Side-chain requirements of a minibinder against a BolA family regulator

The starting design is an 88-residue minibinder that lays two helices against a BolA family transcriptional regulator from Alphaproteobacteria, covering part of a target helix and the neighbouring strands. All structures and binding outcomes described here are computed, and none has been measured.

Target sequence: MSIADRIREKLLYFNPSDLVVRDESEKHKGHSGWKEGGQTHFHVHIVSDFFSGKSKLQRHRIINELLHDDIKMIHALSLSTKTSDEVGEIE

Starting design: MREALKELLEIVEDFYNEIDGMSEKEKEFSRNIVISQLSYGIKIFKKMGLPKTQGIINTFELFKRKVAAGATKKDLEEIIKGIKEILQ

Folding the sequences together gives this model.
């Protein structure tokens, strides 16, 4: 099971209406922390009303705590976190 | 571009507003998050090469350095004001 698959399975905890986990390691080739074979840089897009009432920093903390062990195995994790109310907004 | 800048501003403002209510362990955890998100966003903006983004890039880099150095809320106040002025 890939690191991305483990991340996806854990993030199902939030009952997301949208969940995308992308391995972005090729975009960071040659940078600090990059290694051949990928799986070093990930981007997560998650939409869940679990995040309602939480600041963006709080959402980052919650996700980073859930993925604590997985984050140690990678170099970078970037997050896009939204509630359903936030998805339809242009702003 | 504008949406990505707003998201970065939200993260740095959240940190600024919340830092005094955090334990030292929470501060360290939150510093790492802020540094990571700023590093990611700065790389994206630099790749875009837009001439009007250099001022905001410089200010986010300063914020990142101060957070990495263990800056207090007071230390970050003027930087936050500067970010908001650029984005206004």
């Amino acid at each position: 099971m890939s690191i991305a698959d483990r991340i996806r399975e854990k993030l199902l905890y939030f009952n997301p209406s949208d969940l995308v986990v992308r391995d972005e390691s090729e975009k960071h080739k040659g940078h600090s922390g990059w290694k051949e074979g990928g799986q070093t840089h990930f981007h997560v897009h998650i939409v869940s009303d679990f995040f309602s009432g939480k600041s963006k920093l709080q959402r980052h903390r919650i996700i980073n705590e859930l993925l604590h062990d997985d984050i140690k195995m990678i170099h970078a994790l970037s997050l896009s976190t939204k509630t359903s109310d936030e998805v339809g907004e242009i702003e | 571009m504008r949406e990505a800048l707003k998201e970065l501003l939200e993260i740095v403002e959240d940190f600024y507003n919340e830092i005094d209510g955090m334990s030292e362990k929470e501060k360290e955890f939150s510093r790492n998050i802020v540094i990571s998100q700023l590093s990611y966003g700065i790389k994206i903006f630099k790749k875009m090469g837009l001439p009007k983004t250099q001022g905001i890039i410089n200010t986010f880099e300063l914020f990142k350095r101060k957070v990495a150095a263990g800056a207090t809320k007071k230390d970050l106040e003027e930087i936050i004001k500067g970010i908001k002025e650029i984005l206004q």

Binder helix 1 runs past target Ser55, Lys56, Leu57 and His60, while helix 2 reaches from target Arg61 and Asn64 to the strand around Ser78. Each trial mutates the best binder so far, called the parent, and is compared with it.

Trial 1 makes Glu18Leu in helix 1, where the glutamate hydrogen-bonds to target Ser55 and forms a salt bridge with target Arg61. According to the structural model, the mutation decreases binding. Leucine finds no lasting contact, and although binder Glu26 now pairs with that arginine, binder Ser30 loses its hydrogen bond to it. A hydrophobic side chain probably suits this polar edge poorly.

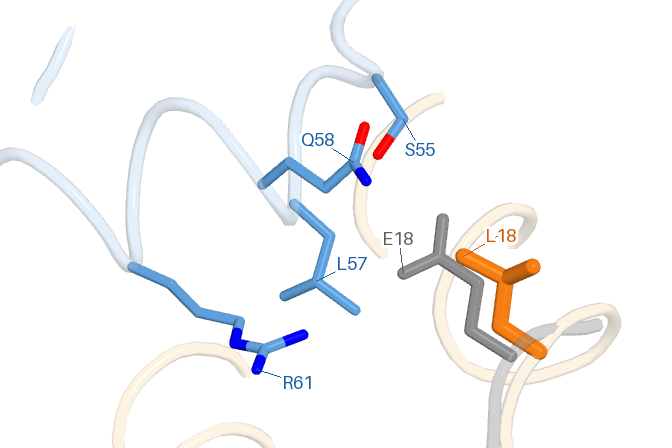
Glu18Leu beside target Ser55, Leu57, Gln58 and Arg61, with the old side chain gray, the new one orange and target residues blue. Only one of the repeated predictions is pictured each time, with dashes for its possible hydrogen bonds; the description keeps to bonds found in a majority of the models.

Trial 2 makes Ser36Met in helix 2, where serine grazes target Leu77. The mutation yields a binder predicted to be about equivalent to the parent, and is not kept. Methionine only brushes target Asn64 and Leu77, so its extra length apparently buries little.

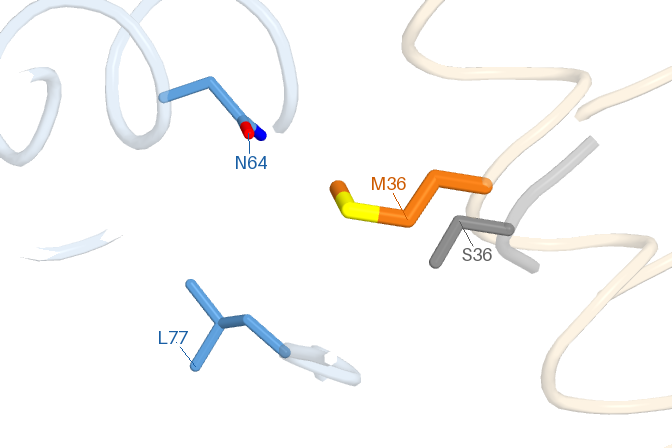
Ser36Met beside target Asn64 and Leu77.

Trial 3, Asp14Thr, replaces a helix 1 aspartate that rests against target Ser55 and Leu57 and hydrogen-bonds to the backbone of target Lys56 and Leu57. Against the parent, predicted binding is far worse. The variant cannot be placed reliably. Aspartate probably caps the exposed backbone amides at the start of the target helix, a role that neutral, branched threonine would fill poorly here.

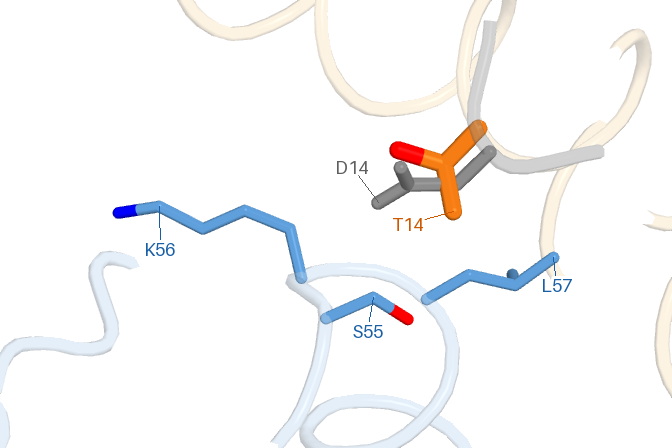
Asp14Thr beside target Ser55, Lys56 and Leu57.

Trial 4, Ile11Val, trims a helix 1 side chain lying against target Lys56 and His60. With this change predicted affinity rises, and the variant becomes the parent. Valine keeps both contacts, and binder Glu7 now settles against the same two residues. Removing one carbon may make room for that glutamate.

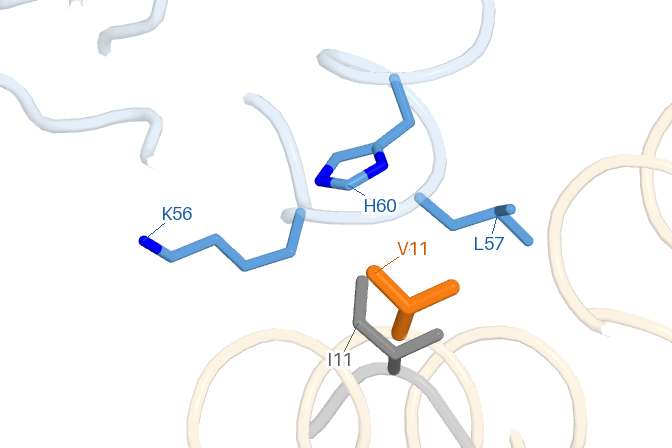
Ile11Val beside target Lys56, Leu57 and His60.

Trial 5 makes Glu7Asp. The glutamate lies along target Lys56, His60, Leu79 and Ser80, pairs with the lysine, and hydrogen-bonds to the histidine and to both side chain and backbone of target Thr81. In this variant, interaction is predicted to be strongly disfavoured. Aspartate retains only the salt bridge and binder Val11 loses its packing, though binder Glu26 pairs with target Arg61. Reach therefore seems to matter beyond charge alone.

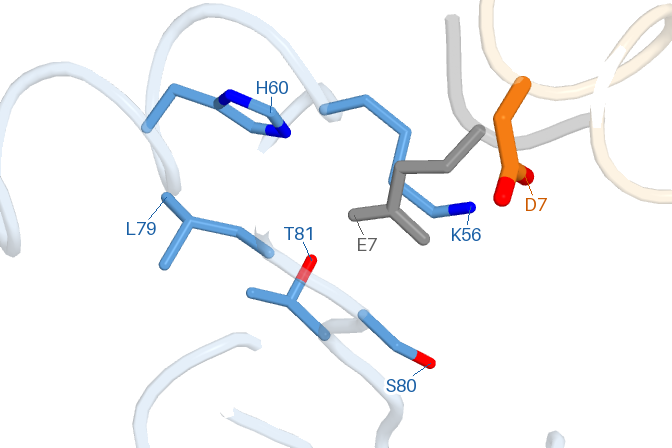
Glu7Asp beside target Lys56, His60, Leu79, Ser80 and Thr81.

Trial 6, Glu3Asp/Glu7Asp, shortens the same glutamate together with another in helix 1 that forms a salt bridge with target Lys82. In the model, the pair decreases binding. Binder Asp3 has no stable partner, and Asp7 again keeps only its bridge to target Lys56. Glu7Asp alone could account for the loss, but the contacts do not explain why the pair fares less badly.

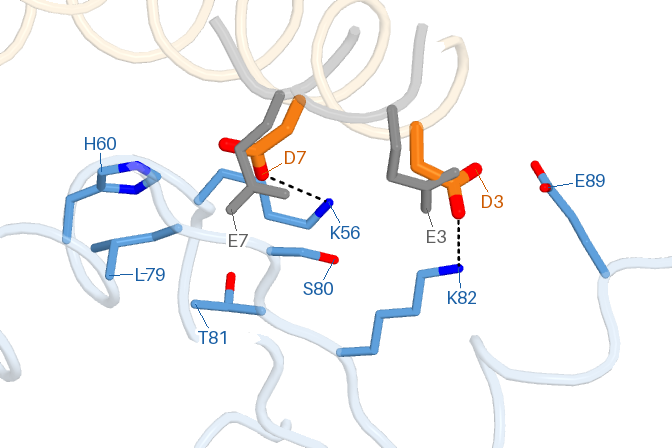
Glu3Asp/Glu7Asp beside target residues including Lys56, His60, Thr81 and Lys82.

Trial 7 makes Lys43Leu in helix 2, where lysine leans on target His41. The mutation yields a binder predicted to be tighter, and is carried forward. Leucine packs against target Glu24, binder Tyr40 takes up target His41, and binder Lys47 forms a salt bridge with target Glu24. The benefit may come as much from these neighbours as from leucine itself.

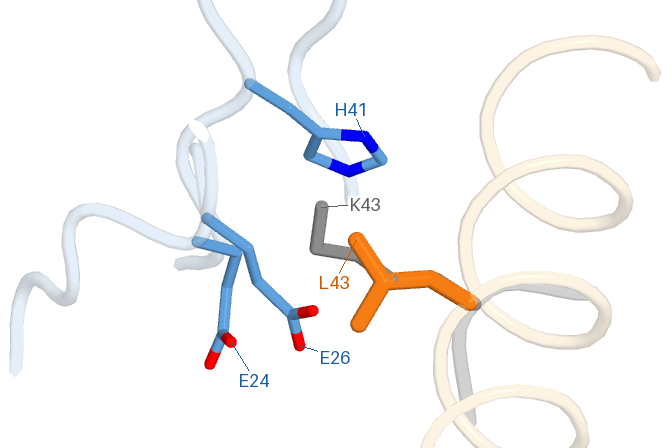
Lys43Leu beside target Glu24, Glu26 and His41, with the old binder laid onto the new pose.

Trial 8, Ile33Trp, enlarges a helix 2 residue nestled among target Leu57, His60 and Arg61. Relative to the parent, computed binding is worse. Tryptophan hydrogen-bonds to target His60 and contacts target Asn64 and Leu79, but the binder shifts. Its Gln37 loses its packing and moves its backbone hydrogen bond from target Leu79 to Leu77. The ring is probably too bulky for the original fit.

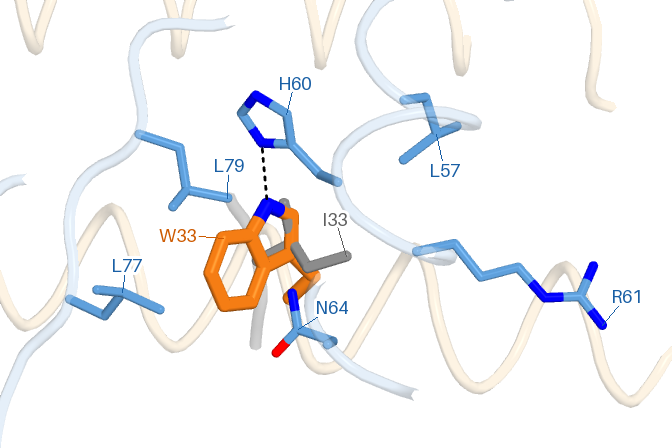
Ile33Trp beside target Leu57, His60, Arg61, Asn64, Leu77 and Leu79.

Trial 9, Asp14Tyr, returns to the aspartate bonded to the backbone of target Lys56 and Leu57. Through this mutation, predicted affinity falls sharply. Tyrosine still lies against target Ser55 and Leu57 but makes neither backbone bond. The links from binder Glu10 to target Lys56 and from binder Glu18 to target Ser55 also disappear. Together with the threonine result, this suggests that packing cannot replace the helix cap.

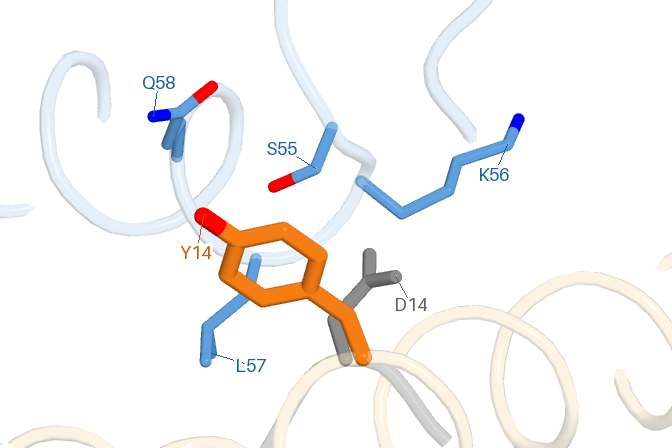
Asp14Tyr beside target Ser55, Lys56, Leu57 and Gln58.

Trial 10, Glu18Lys, reverses the charge of a residue that in this parent only hydrogen-bonds to target Ser55. Interaction is expected to be essentially unaffected, and the parent stays. Lysine skims target Ser55 and Gln58. Binder Asp14 trades its bond to the target Lys56 backbone for one to target Ser55, and binder Glu10 loses its salt bridge. Given the leucine result on an earlier parent, position 18 may need polarity more than a particular charge.

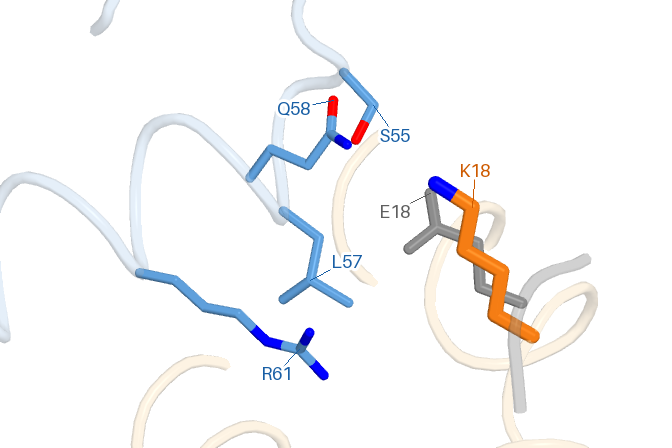
Glu18Lys beside target Ser55, Leu57, Gln58 and Arg61.

Trial 11, Val11Glu, puts an acid where valine meets target Lys56 and His60. The model indicates a large decrease in binding and gives no dependable bound arrangement. Despite the nearby lysine, burying a carboxylate beside binder Glu7 is probably costly.

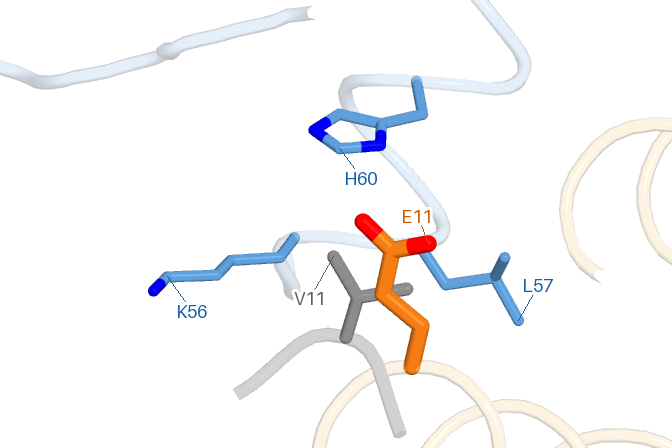
Val11Glu beside target Lys56, Leu57 and His60.

Trial 12, Val11Lys, brings a positive charge to the same contact with target Lys56 and His60. The resulting binder is predicted to be far looser, and its placement is uncertain. Repulsion from the target lysine could contribute, but losses with both charges point more simply to a need for a nonpolar residue.

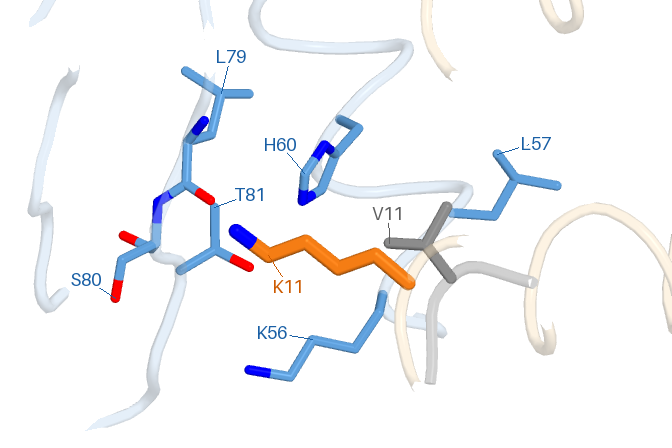
Val11Lys laid onto the earlier design's pose, beside target residues including Lys56, Leu57 and His60.

Trial 13, Val11Asp, offers target Lys56 and His60 an acid closer in size to the valine they touch. Compared with the parent, modelled binding is far worse. No trustworthy complex emerges, suggesting that charge is unwelcome here even on a short side chain.

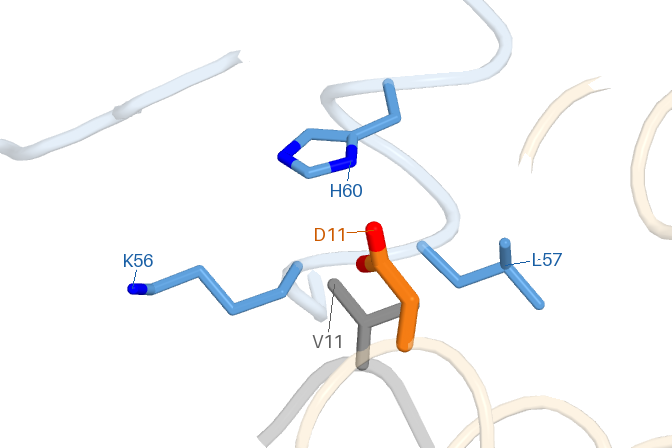
Val11Asp beside target Lys56, Leu57 and His60.

Trial 14 makes Gln37Thr in helix 2, where glutamine contacts target His60 and Ser78 and hydrogen-bonds to the backbone of target Leu79. With this mutation, computed affinity falls. Threonine scarcely reaches target Leu77 and Ser78, and binder Ile33 and Tyr40 each change a packing partner. It is probably too short to bond with the edge of the strand.

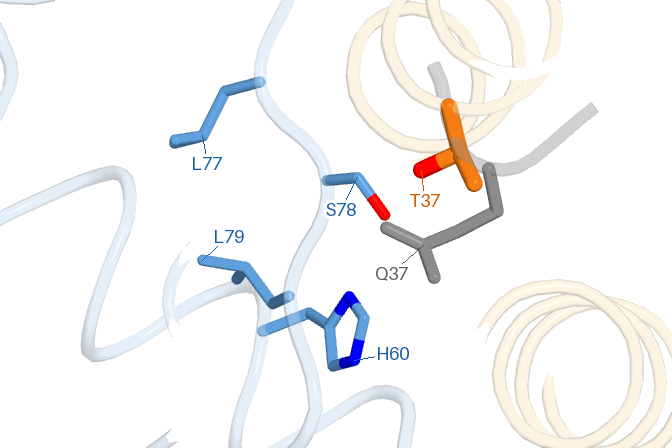
Gln37Thr beside target His60, Leu77, Ser78 and Leu79.

Trial 15, Tyr40His, changes a helix 2 ring lying over target His41, His43 and Ser78. Under this variant, predicted interaction is little changed, and tyrosine stays. Histidine keeps the last two contacts and hydrogen-bonds to target Glu24 and His43, while binder Lys47 loses its bridge to that glutamate. The gains and losses plausibly cancel.

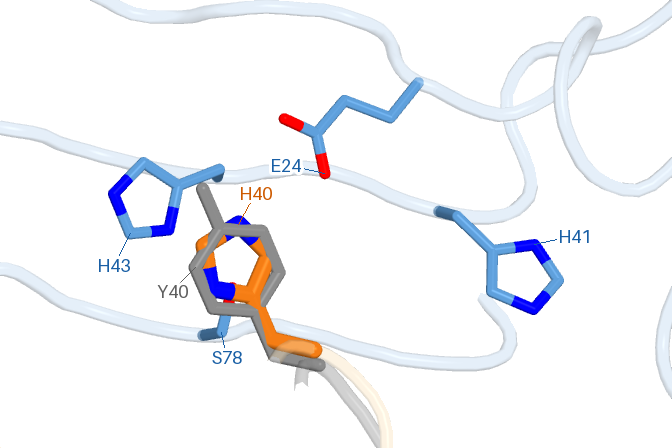
Tyr40His beside target Glu24, His41, His43 and Ser78.

Trial 16, Val11Trp/Met22Glu, alters both the valine against target Lys56 and His60 and a loop methionine in marginal contact with target Leu57 and Arg61. According to the model, binding decreases greatly, and no reliable pose is found. Crowding by tryptophan would fit the preference for valine over isoleucine, but neither mutation is tested alone.

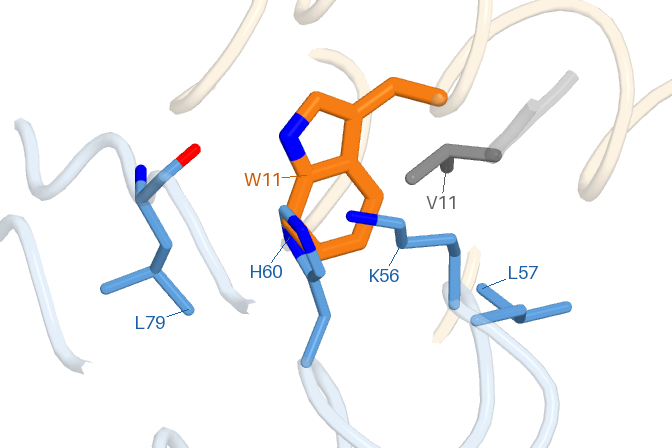
Val11Trp, with the variant laid onto the earlier design's pose, beside target Lys56, Leu57, His60 and Leu79.

Trial 17 makes Phe29Asn/Ser36Ala in helix 2. Phenylalanine rests on target Arg61 and Asn64, while serine lightly touches target His41, Leu77 and Ser78. The pair yields a tighter predicted binder, which becomes the parent. Asparagine makes no persistent contact, and alanine only grazes the strands. Elsewhere, binder Glu3 hydrogen-bonds to target Ser80, binder Lys6 meets target Glu91, and binder Lys46 pairs with target Glu26. The binder may seat better overall, though neither mutation can be credited separately.

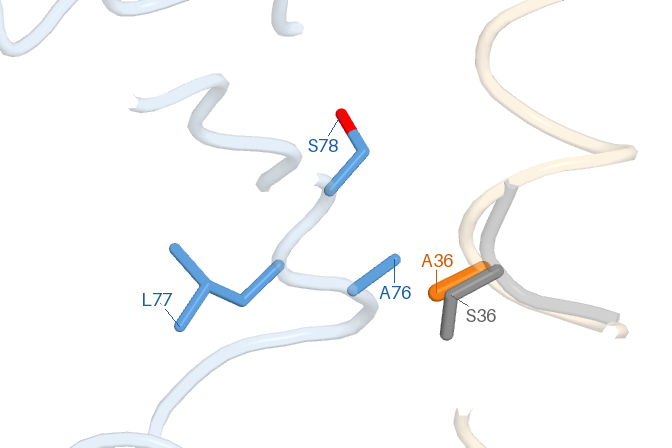
Ser36Ala beside target Ala76, Leu77 and Ser78.

Trial 18, Glu10Val, replaces a helix 1 glutamate that both packs against target Lys56 and forms a salt bridge with it. Predicted binding is about level with the parent, which is retained. Valine keeps the packing without the bridge, and binder Glu3 loses its bond to target Ser80. The bridge may be dispensable because binder Glu7 also pairs with that lysine.

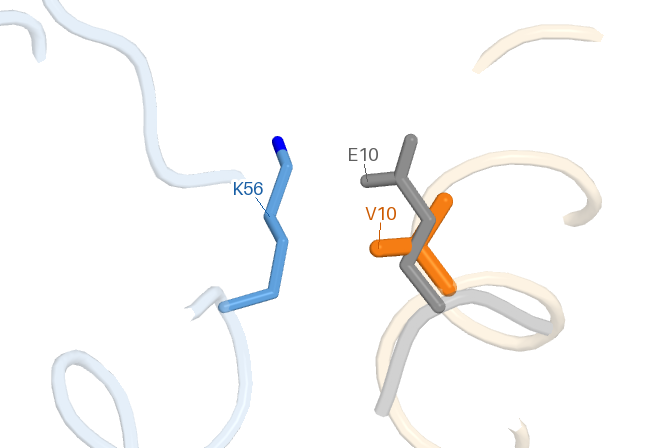
Glu10Val beside target Lys56.

The best design carries Ile11Val/Phe29Asn/Ser36Ala/Lys43Leu. Its predicted binding is far better than that of the starting design, and its interface is modelled with confidence.

Final design: MREALKELLEVVEDFYNEIDGMSEKEKENSRNIVIAQLSYGILIFKKMGLPKTQGIINTFELFKRKVAAGATKKDLEEIIKGIKEILQ

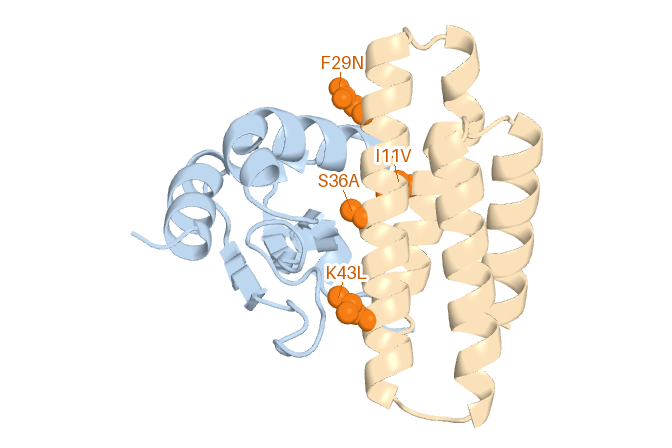
The whole final complex, with the target pale blue, the binder pale orange and side chains that differ from the start as orange spheres.

The predictions favour a binder anchored by three helix 1 residues. Glu7 has the length to link target Lys56, His60 and Thr81, a small nonpolar Val11 fits beside it, and Asp14 bonds to the backbone at the start of the target helix. On helix 2, they favour a moderately sized hydrophobic Ile33, a Gln37 that reaches the backbone of target Leu79, and leucine over lysine at position 43, with binder Lys46 and Lys47 meeting target Glu26 and Glu24. Binder Asn29 and Ala36 are favoured as a pair.

There is latitude at the margins, where valine at binder position 10, lysine at 18, methionine at 36 and histidine at 40 each make little predicted difference. The changes to avoid are a charge, and possibly a large ring, at position 11, loss of the aspartate at 14, shorter side chains at 7 or 37, leucine at 18 and tryptophan at 33.